Molecular recognition of a bacterial polyketide cyclase by a minibinder

The target is a bacterial polyketide cyclase, or possibly one domain of it. The binder has 80 residues. Nothing here has been made or assayed: structures and binding effects alike are computed.

Target sequence: MNVAFDLRIERVVPISADELYAGYVDTELLKQWFTPVPWRTTEAEVDAVPGGIFRTVMCGPDGERNEGTGCVLDARPGRRFAWTNLMGPNFEPLPLGEGEFGFTVTIDFEPVGEGSRYSAVVRHVDEAGMRTHDEMGFHDGWGAALDQLVELMTRRRG

Starting binder: MIIDLRNKTEEELRREKSELASEMSKRSLTSIEFFYLFYFEFALEEFIKYRNKDKKKKKKLQKKLQKLAKKMGVDVKLDR

Predicted starting complex, target first:
């Protein structure tokens, strides 16, 4: 197994597992937190079933734009959300383009007290992709996005 | 292209980042290029925030900015 090519983030957060899950599958919510400000997720399309689309468009303030289209691998309300960029909708295999690295992501949500344990594992096709992702700032970026999700859901309560 | 972190205001640093980003975005960016720009700006905003507050974090961020810039073909000049 390629466990050496995994990057992980785990945190206990003060929002429920259902709120964490909703943040991924409700596109109006997803657009509000998925990209650390001042960059934005401007478009999102999520069909939360195995084989469904997972598509986002991210934009920066100076004309930067990136569209990612992938495939949902697992979607269990309040428990798990997983996707990949290695496939398109209906599990259609996608070749990796130059300037991309391939991965799967599994996010598990586990109730803990009034909040949840958020556990994300990003499995990469090879060491080069994993090192590129880590070197870019995986922990800082995913951490910042998770902070935005927590803030969004906390703000919605009150 | 050279980005100089020394003795620059936050407005000057942000302007240099915007110029780099605009130049690179004149052509379609690969996903990797897009995310290097994203993480460079992310680290730059953290550097601006902490450079006068936390010497250890300032040093780490300078090194991170230099590494990210190198991946984009950009030189970064640092404090000693």
């Amino acid at each position: 197994m390629n466990v050496a090519f995994d990057l992980r983030i785990e945190r206990v957060v003060p929002i429920s597992a259902d709120e964490l899950y909703a943040g991924y599958v409700d596109t109006e919510l997803l657009k509000q937190w998925f990209t650390p400000v001042p960059w934005r997720t401007t478009e999102a399309e999520v069909d939360a079933v195995p084989g469904g689309i997972f598509r986002t468009v991210m934009c920066g303030p100076d004309g930067e734009r990136n569209e990612g289209t992938g495939c949902v691998l697992d979607a269990r309300p309040g428990r798990r959300f997983a996707w990949t960029n290695l496939m398109g909708p209906n599990f259609e295999p996608l070749p990796l383009g130059e300037g991309e690295f391939g991965f799967t992501v599994t996010i598990d949500f586990e109730p803990v007290g009034e909040g949840s344990r958020y556990s994300a594992v990003v499995r990469h096709v090879d060491e080069a992709g994993m090192r590129t992702h880590d070197e870019m700032g995986f922990h800082d970026g995913w951490g910042a996005a998770l902070d935005q999700l927590v803030e969004l859901m906390t703000r919605r309560r009150g | 292209m050279i980005i100089d972190l020394r003795n620059k205001t936050e407005e000057e640093l942000r302007r240099e980042k915007s110029e780099l980003a605009s130049e690179m975005s004149k052509r379609s960016l690969t996903s990797i290029e897009f995310f290097y720009l994203f993480y460079f700006e992310f680290a730059l905003e953290e550097f601006i925030k902490y450079r006068n507050k936390d010497k250890k974090k300032k040093k780490k961020l300078q090194k991170k900015l230099q590494k990210l810039a190198k991946k984009m073909g950009v030189d970064v000049k640092l404090d000693r």

The target's site comprises a loop bearing P36, P38 and W39, strands and a turn from M58 to E67, a loop from E98 to F101, and a largely helical stretch from T132 to A144. It mixes nonpolar surface with acidic side chains. The binder's second helix lies across it, flanked by the first and third.

Below, residues written like W39 belong to the target, and "positions" belong to the binder. Each trial modifies the incumbent, the best design so far, and is judged against it.

1. When S to D at position 31 and F to L at position 35 enter the second helix, predicted binding is essentially unchanged. Aspartate keeps the hydrogen bond to N66 but loses that to E100, whose charge it shares. Leucine stays against M136 and trades M58 for F101. Neither is kept.

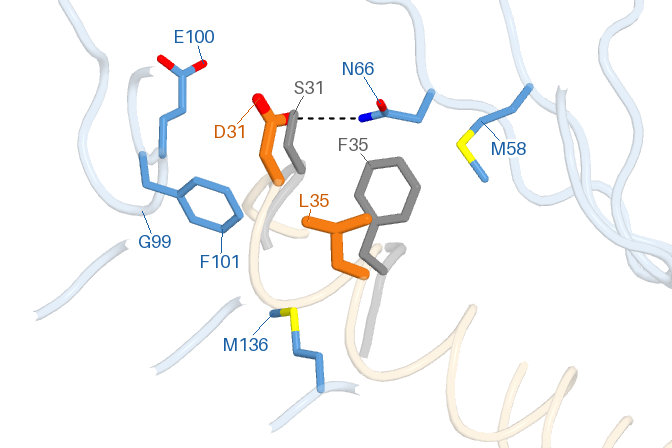
Replacements at positions 31 and 35 near N66, E100 and M136, with old side chains gray, new ones orange and target residues blue. These views use one predicted model apiece and draw its polar contacts as dashes; a bond that most other predictions lack is treated as absent in the text.

2. For Y to K at position 36, the predicted consequence is a loss of binding. Tyrosine rests against T132 and M136, whereas lysine only grazes M136. A charged side chain probably suits this methionine surface poorly.

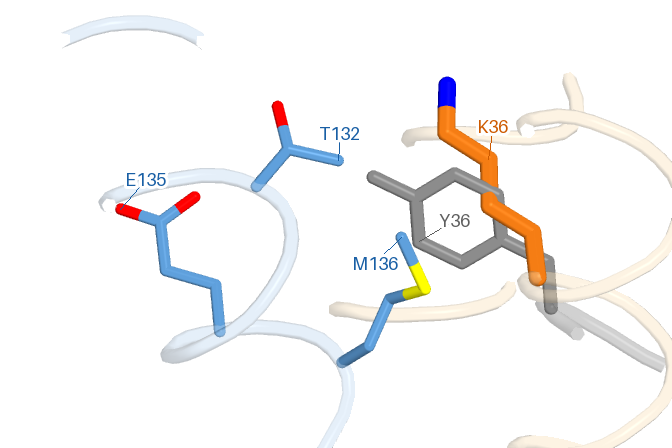
Y to K at position 36, with T132, E135 and M136.

3. With S to H at position 25, F to V at 38, Y to E at 39 and K to I at 64, the binder's modelled hold loosens greatly. No reliable placement emerges, so the new contacts are unknown. The original rings at positions 38 and 39 cover P36, W39, M136, G137 and G141, and removing both is a plausible cause.

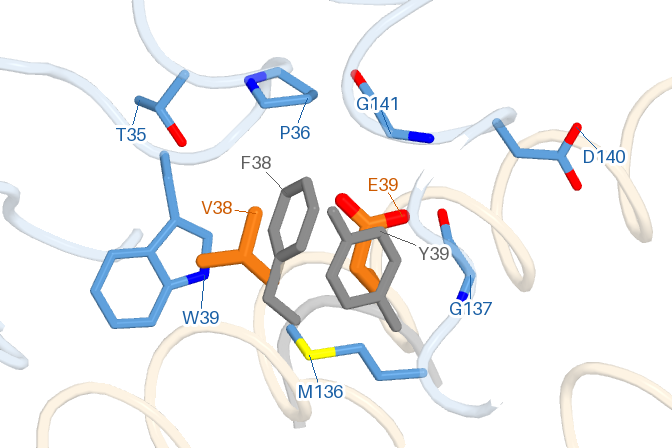
Replacements at positions 38 and 39, with P36, W39 and M136.

4. F to L at position 34, together with L to N at 68, favors predicted binding. Phenylalanine spans W39, M58 and E64 through N66, while leucine retains only N66. Asparagine, in the third helix, merely brushes the M136 that its predecessor lay against. These diminished contacts do not explain the gain. Both replacements pass into the incumbent.

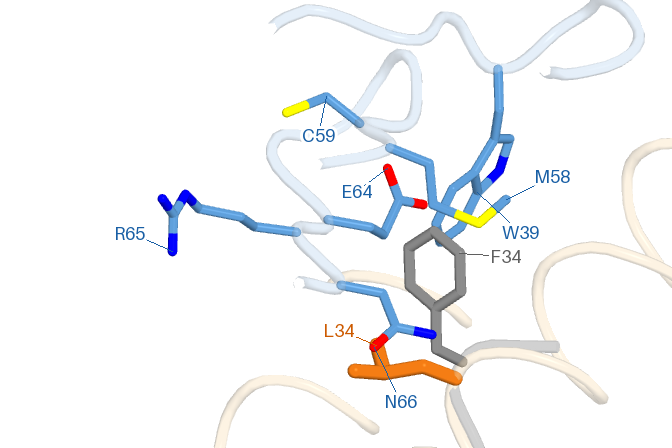
F to L at position 34, with W39, M58 and N66.

5. When K to G at position 17, S to N at 31, F to N at 42 and K to R at 71 are introduced, predicted binding is greatly weakened. Glycine forfeits a salt bridge to D62, and position 42 leaves D140 and A144. New hydrogen bonds to E100 and the V37 backbone, and arginine's bridge to E135, apparently cannot compensate.

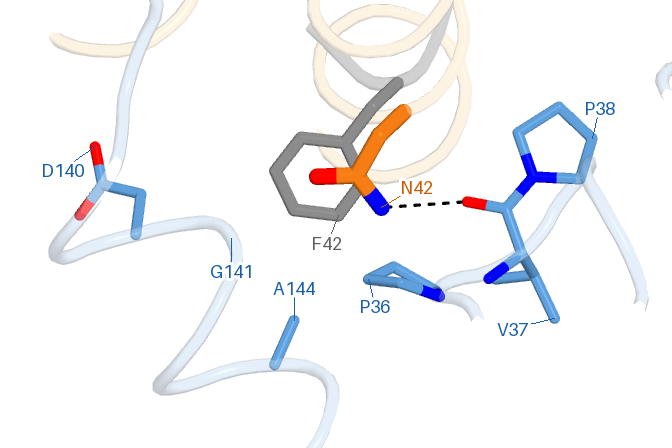
F to N at position 42, with P36, V37 and A144.

6. For S to K at position 18, T to D at 30, L to H at 34 and E to W at 41, the computed consequence is a large loss. The original residues engage D62, G99, N66 and W39, respectively. The variant cannot be placed with confidence, so the cause remains open.

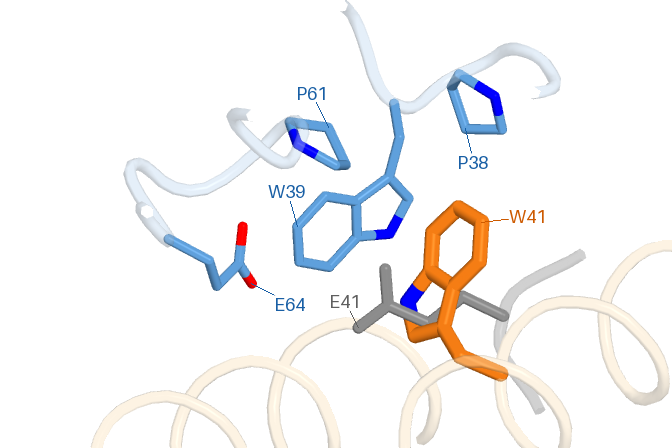
E to W at position 41, with P38, W39 and E64.

7. With K to R at position 60, the predicted hold is about the same. Arginine reaches from the third helix to pair with D140, where lysine has no steady contact. An added salt bridge need not help, perhaps because water competes for the charges. The incumbent stands.

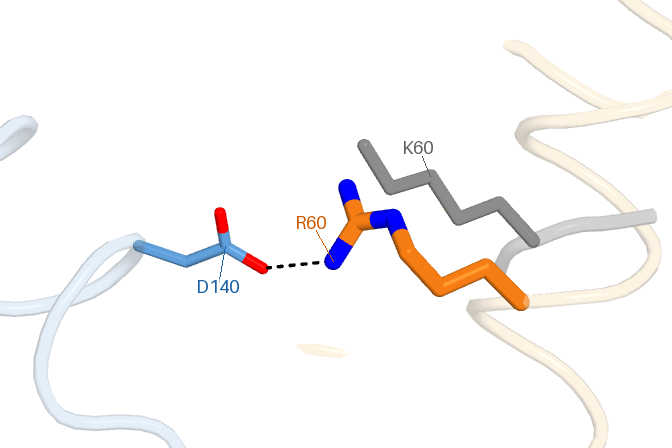
K to R at position 60, with D140.

8. Combining S to M at position 18, I to Q at 32, Y to F at 36 and E to Y at 41 disfavors predicted binding. The binder shifts, its first helix moving from D62 toward P38. Glutamine loses isoleucine's backbone hydrogen bond to G99, phenylalanine leaves T132, and tyrosine touches W39 without glutamate's hydrogen bond. The shift obscures individual effects.

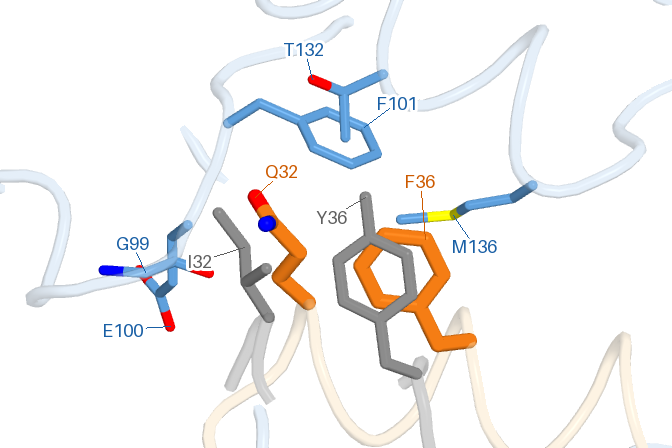
Replacements at positions 32 and 36, with G99, F101 and M136.

9. When A to Y at position 21, F to Y at 35, Y to L at 36 and N to Y at 68 are introduced, modelled binding is essentially unchanged. Position 21 adds E64, position 35 keeps M58 and M136, and position 68 hydrogen-bonds to the M136 backbone. Leucine scarcely reaches M136, so gains and losses may cancel. None is retained.

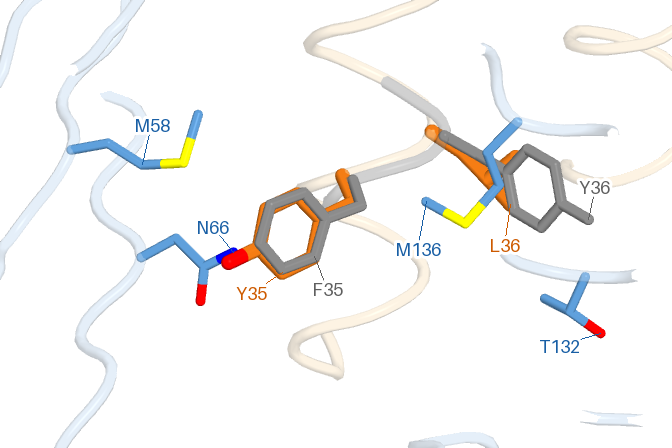
Replacements at positions 35 and 36, with M58, T132 and M136.

10. For K to I at position 64, the predicted consequence is a large gain. Lysine's salt bridge to D140 gives way to close contact with G137 and D140. Glycine leaves the target's backbone exposed, and a branched nonpolar side chain plausibly fits against it well. The lysine at position 60 takes over the bridge, although positions 17 and 18 release D62. This replacement, also present in trial 3, joins the incumbent.

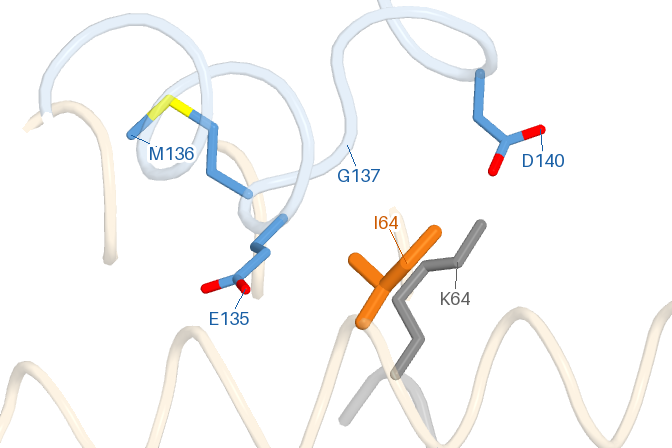
K to I at position 64, with G137 and D140.

11. With A to K at position 21, E to L at 46, K to R at 60 and K to F at 67, the predicted hold tightens. The new lysine pairs with D62 and E64, complementing that acidic patch. Phenylalanine exchanges a bridge to E135 for a broad contact with T132, E135 and M136. Arginine preserves the D140 bridge, and position 46 still has no steady partner. All are carried forward, their separate contributions unresolved.

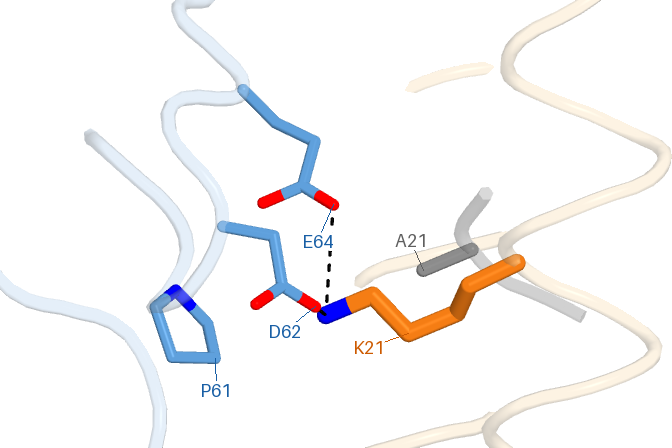
A to K at position 21, with D62 and E64.

12. E to R at position 41, with E to S at 45, strongly disfavors predicted binding. Arginine bridges to D62 and E64, removing an apparent repulsion, but abandons W39, while position 21 loses its bridge to E64. Serine leaves P38. Contact with the tryptophan loop may matter more than matching charges.

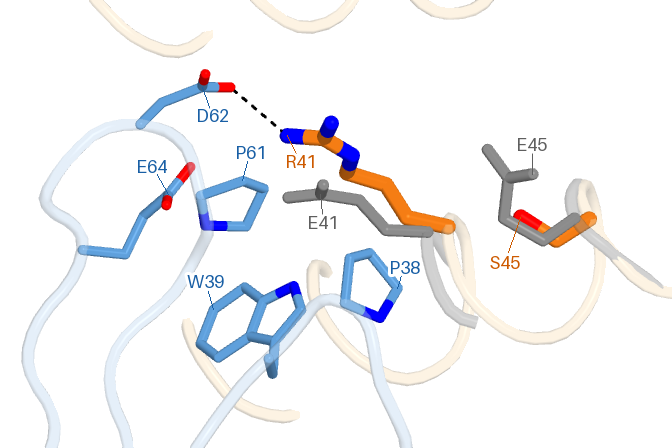
Replacements at positions 41 and 45, with P38, W39 and E64.

13. When L to F at position 34, Y to R at 39, E to L at 45 and I to L at 64 are introduced, computed binding is greatly weakened. Phenylalanine regains W39 and R65, arginine meets M136 and hydrogen-bonds to the G137 backbone, and both leucines keep their predecessors' partners. The contacts offer little explanation, though a charge replacing the ring at position 39 may be costly.

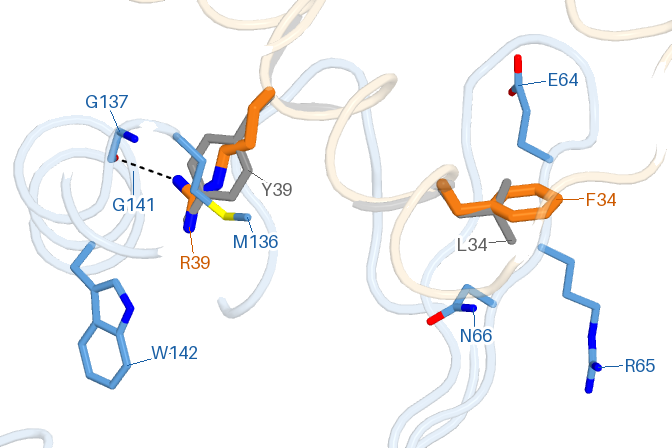
Replacements at positions 34 and 39, with N66, M136 and G137.

14. For F to Y at position 67, the predicted consequence is no appreciable difference. The ring leaves T132 but still lies against E135 and M136, suggesting that a hydroxyl is tolerated. Phenylalanine stays.

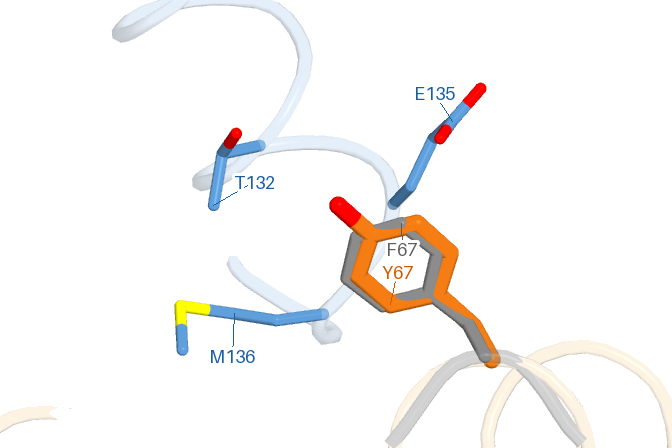
F to Y at position 67, with T132, E135 and M136.

15. With S to Q at position 31, E to F at 41, I to R at 64 and L to V at 78, the modelled hold loosens greatly. Glutamine adds a hydrogen bond to the E67 backbone, but phenylalanine loses W39. Arginine bridges to D140, restoring a charge where isoleucine outperforms lysine, which probably contributes. Position 78 remains off the interface.

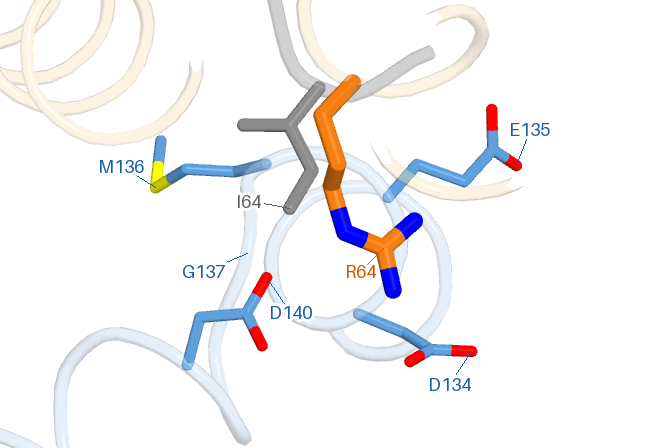
I to R at position 64, with G137 and D140.

16. Combining Y to F at position 36, F to A at 38, E to F at 45 and F to Y at 67 disfavors predicted binding. Position 36 gains T132, position 45 moves from P38 to V37, and the replacement at 67 is neutral alone. Alanine keeps W39 but uncovers P36 and M58, a likely source of the loss.

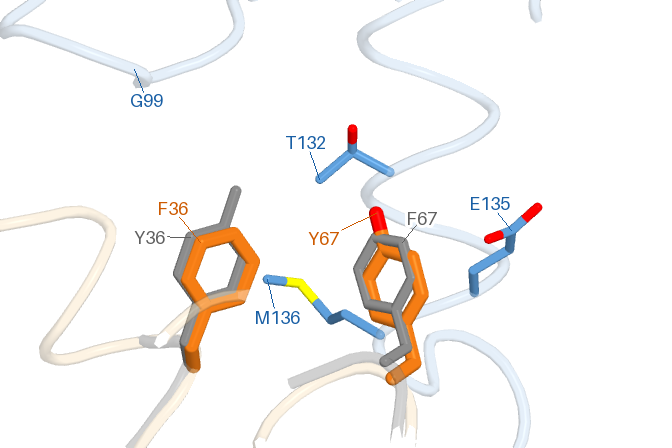
Replacements at positions 36 and 67, with T132, E135 and M136.

17. When F to M at position 35 is introduced, predicted binding is essentially unchanged. Either side chain leans against M58, so nonpolar bulk appears sufficient without a ring. The incumbent keeps phenylalanine.

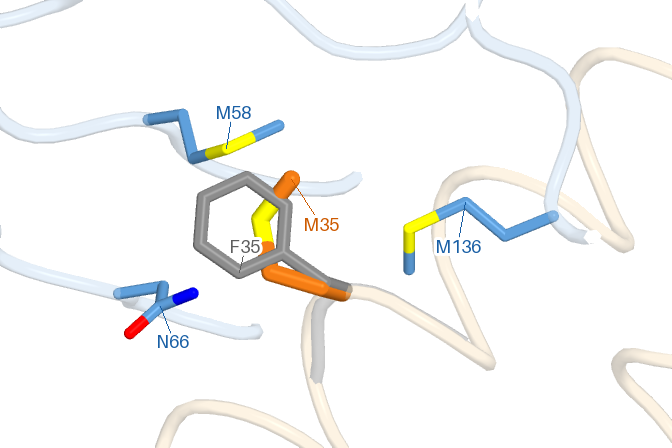
F to M at position 35, with M58, N66 and M136.

18. For F to Y at position 38 and E to G at 41, the computed consequence is a loss. Tyrosine preserves the contacts with P36, W39 and M58. Glycine gives up W39 and may destabilize the helix, making it the likelier cause. Position 21 also loses its bridge to D62.

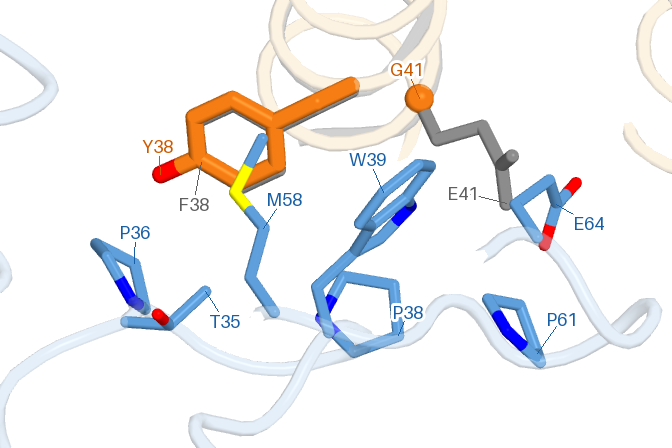
Replacements at positions 38 and 41, with P36, W39 and M58.

19. With I to K at position 32 and E to I at 45, the predicted hold loosens. Lysine keeps G99 but loses F101, whose ring presumably prefers a nonpolar neighbor. Position 45 still touches P38, while position 41 slides from W39 toward that proline.

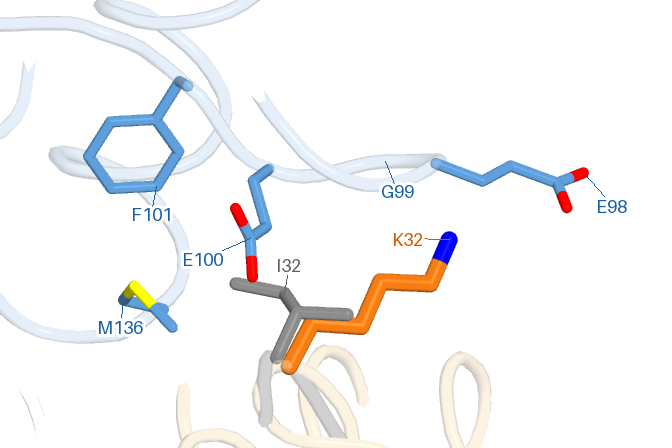
I to K at position 32, with G99 and F101.

The best design is the incumbent from trial 11, carrying the replacements of trials 4, 10 and 11. Its interface is confidently modelled, and it is predicted to bind far better than the start.

Final binder: MIIDLRNKTEEELRREKSELKSEMSKRSLTSIELFYLFYFEFALELFIKYRNKDKKKKKRLQKILQFNAKKMGVDVKLDR

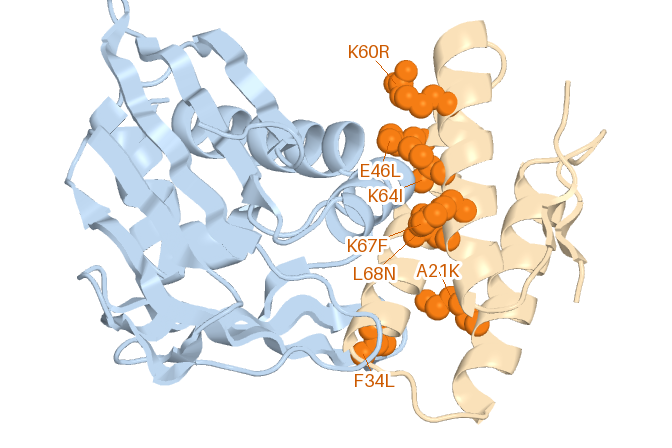
The final complex, with the target pale blue, the binder pale orange and side chains differing from the start as orange spheres.

Against this target, the predictions favor a largely nonpolar second helix: isoleucine at position 32 against F101, leucine at 34 beside N66, nonpolar bulk at 35 against M58, and rings at 36, 38, 39 and 42 covering M136, W39, G137 and P36. Serine at 31 and glutamate at 41 supply hydrogen bonds to N66 and W39. The third helix does best with isoleucine at 64 against G137, the clearest single gain, and accepts either phenylalanine or tyrosine at 67. Positive charges fit at the flanks, with position 21 facing D62 and E64 and position 60 facing D140.

The predictions discourage lysine at positions 36 and 64. Less certainly, since these changes come in combinations, they also discourage charges at 32 and 39, smaller residues at 38 and 42, and replacing the glutamate at 41 or 45. Despite the site's acidity, extra salt bridges are no dependable substitute for close nonpolar fit.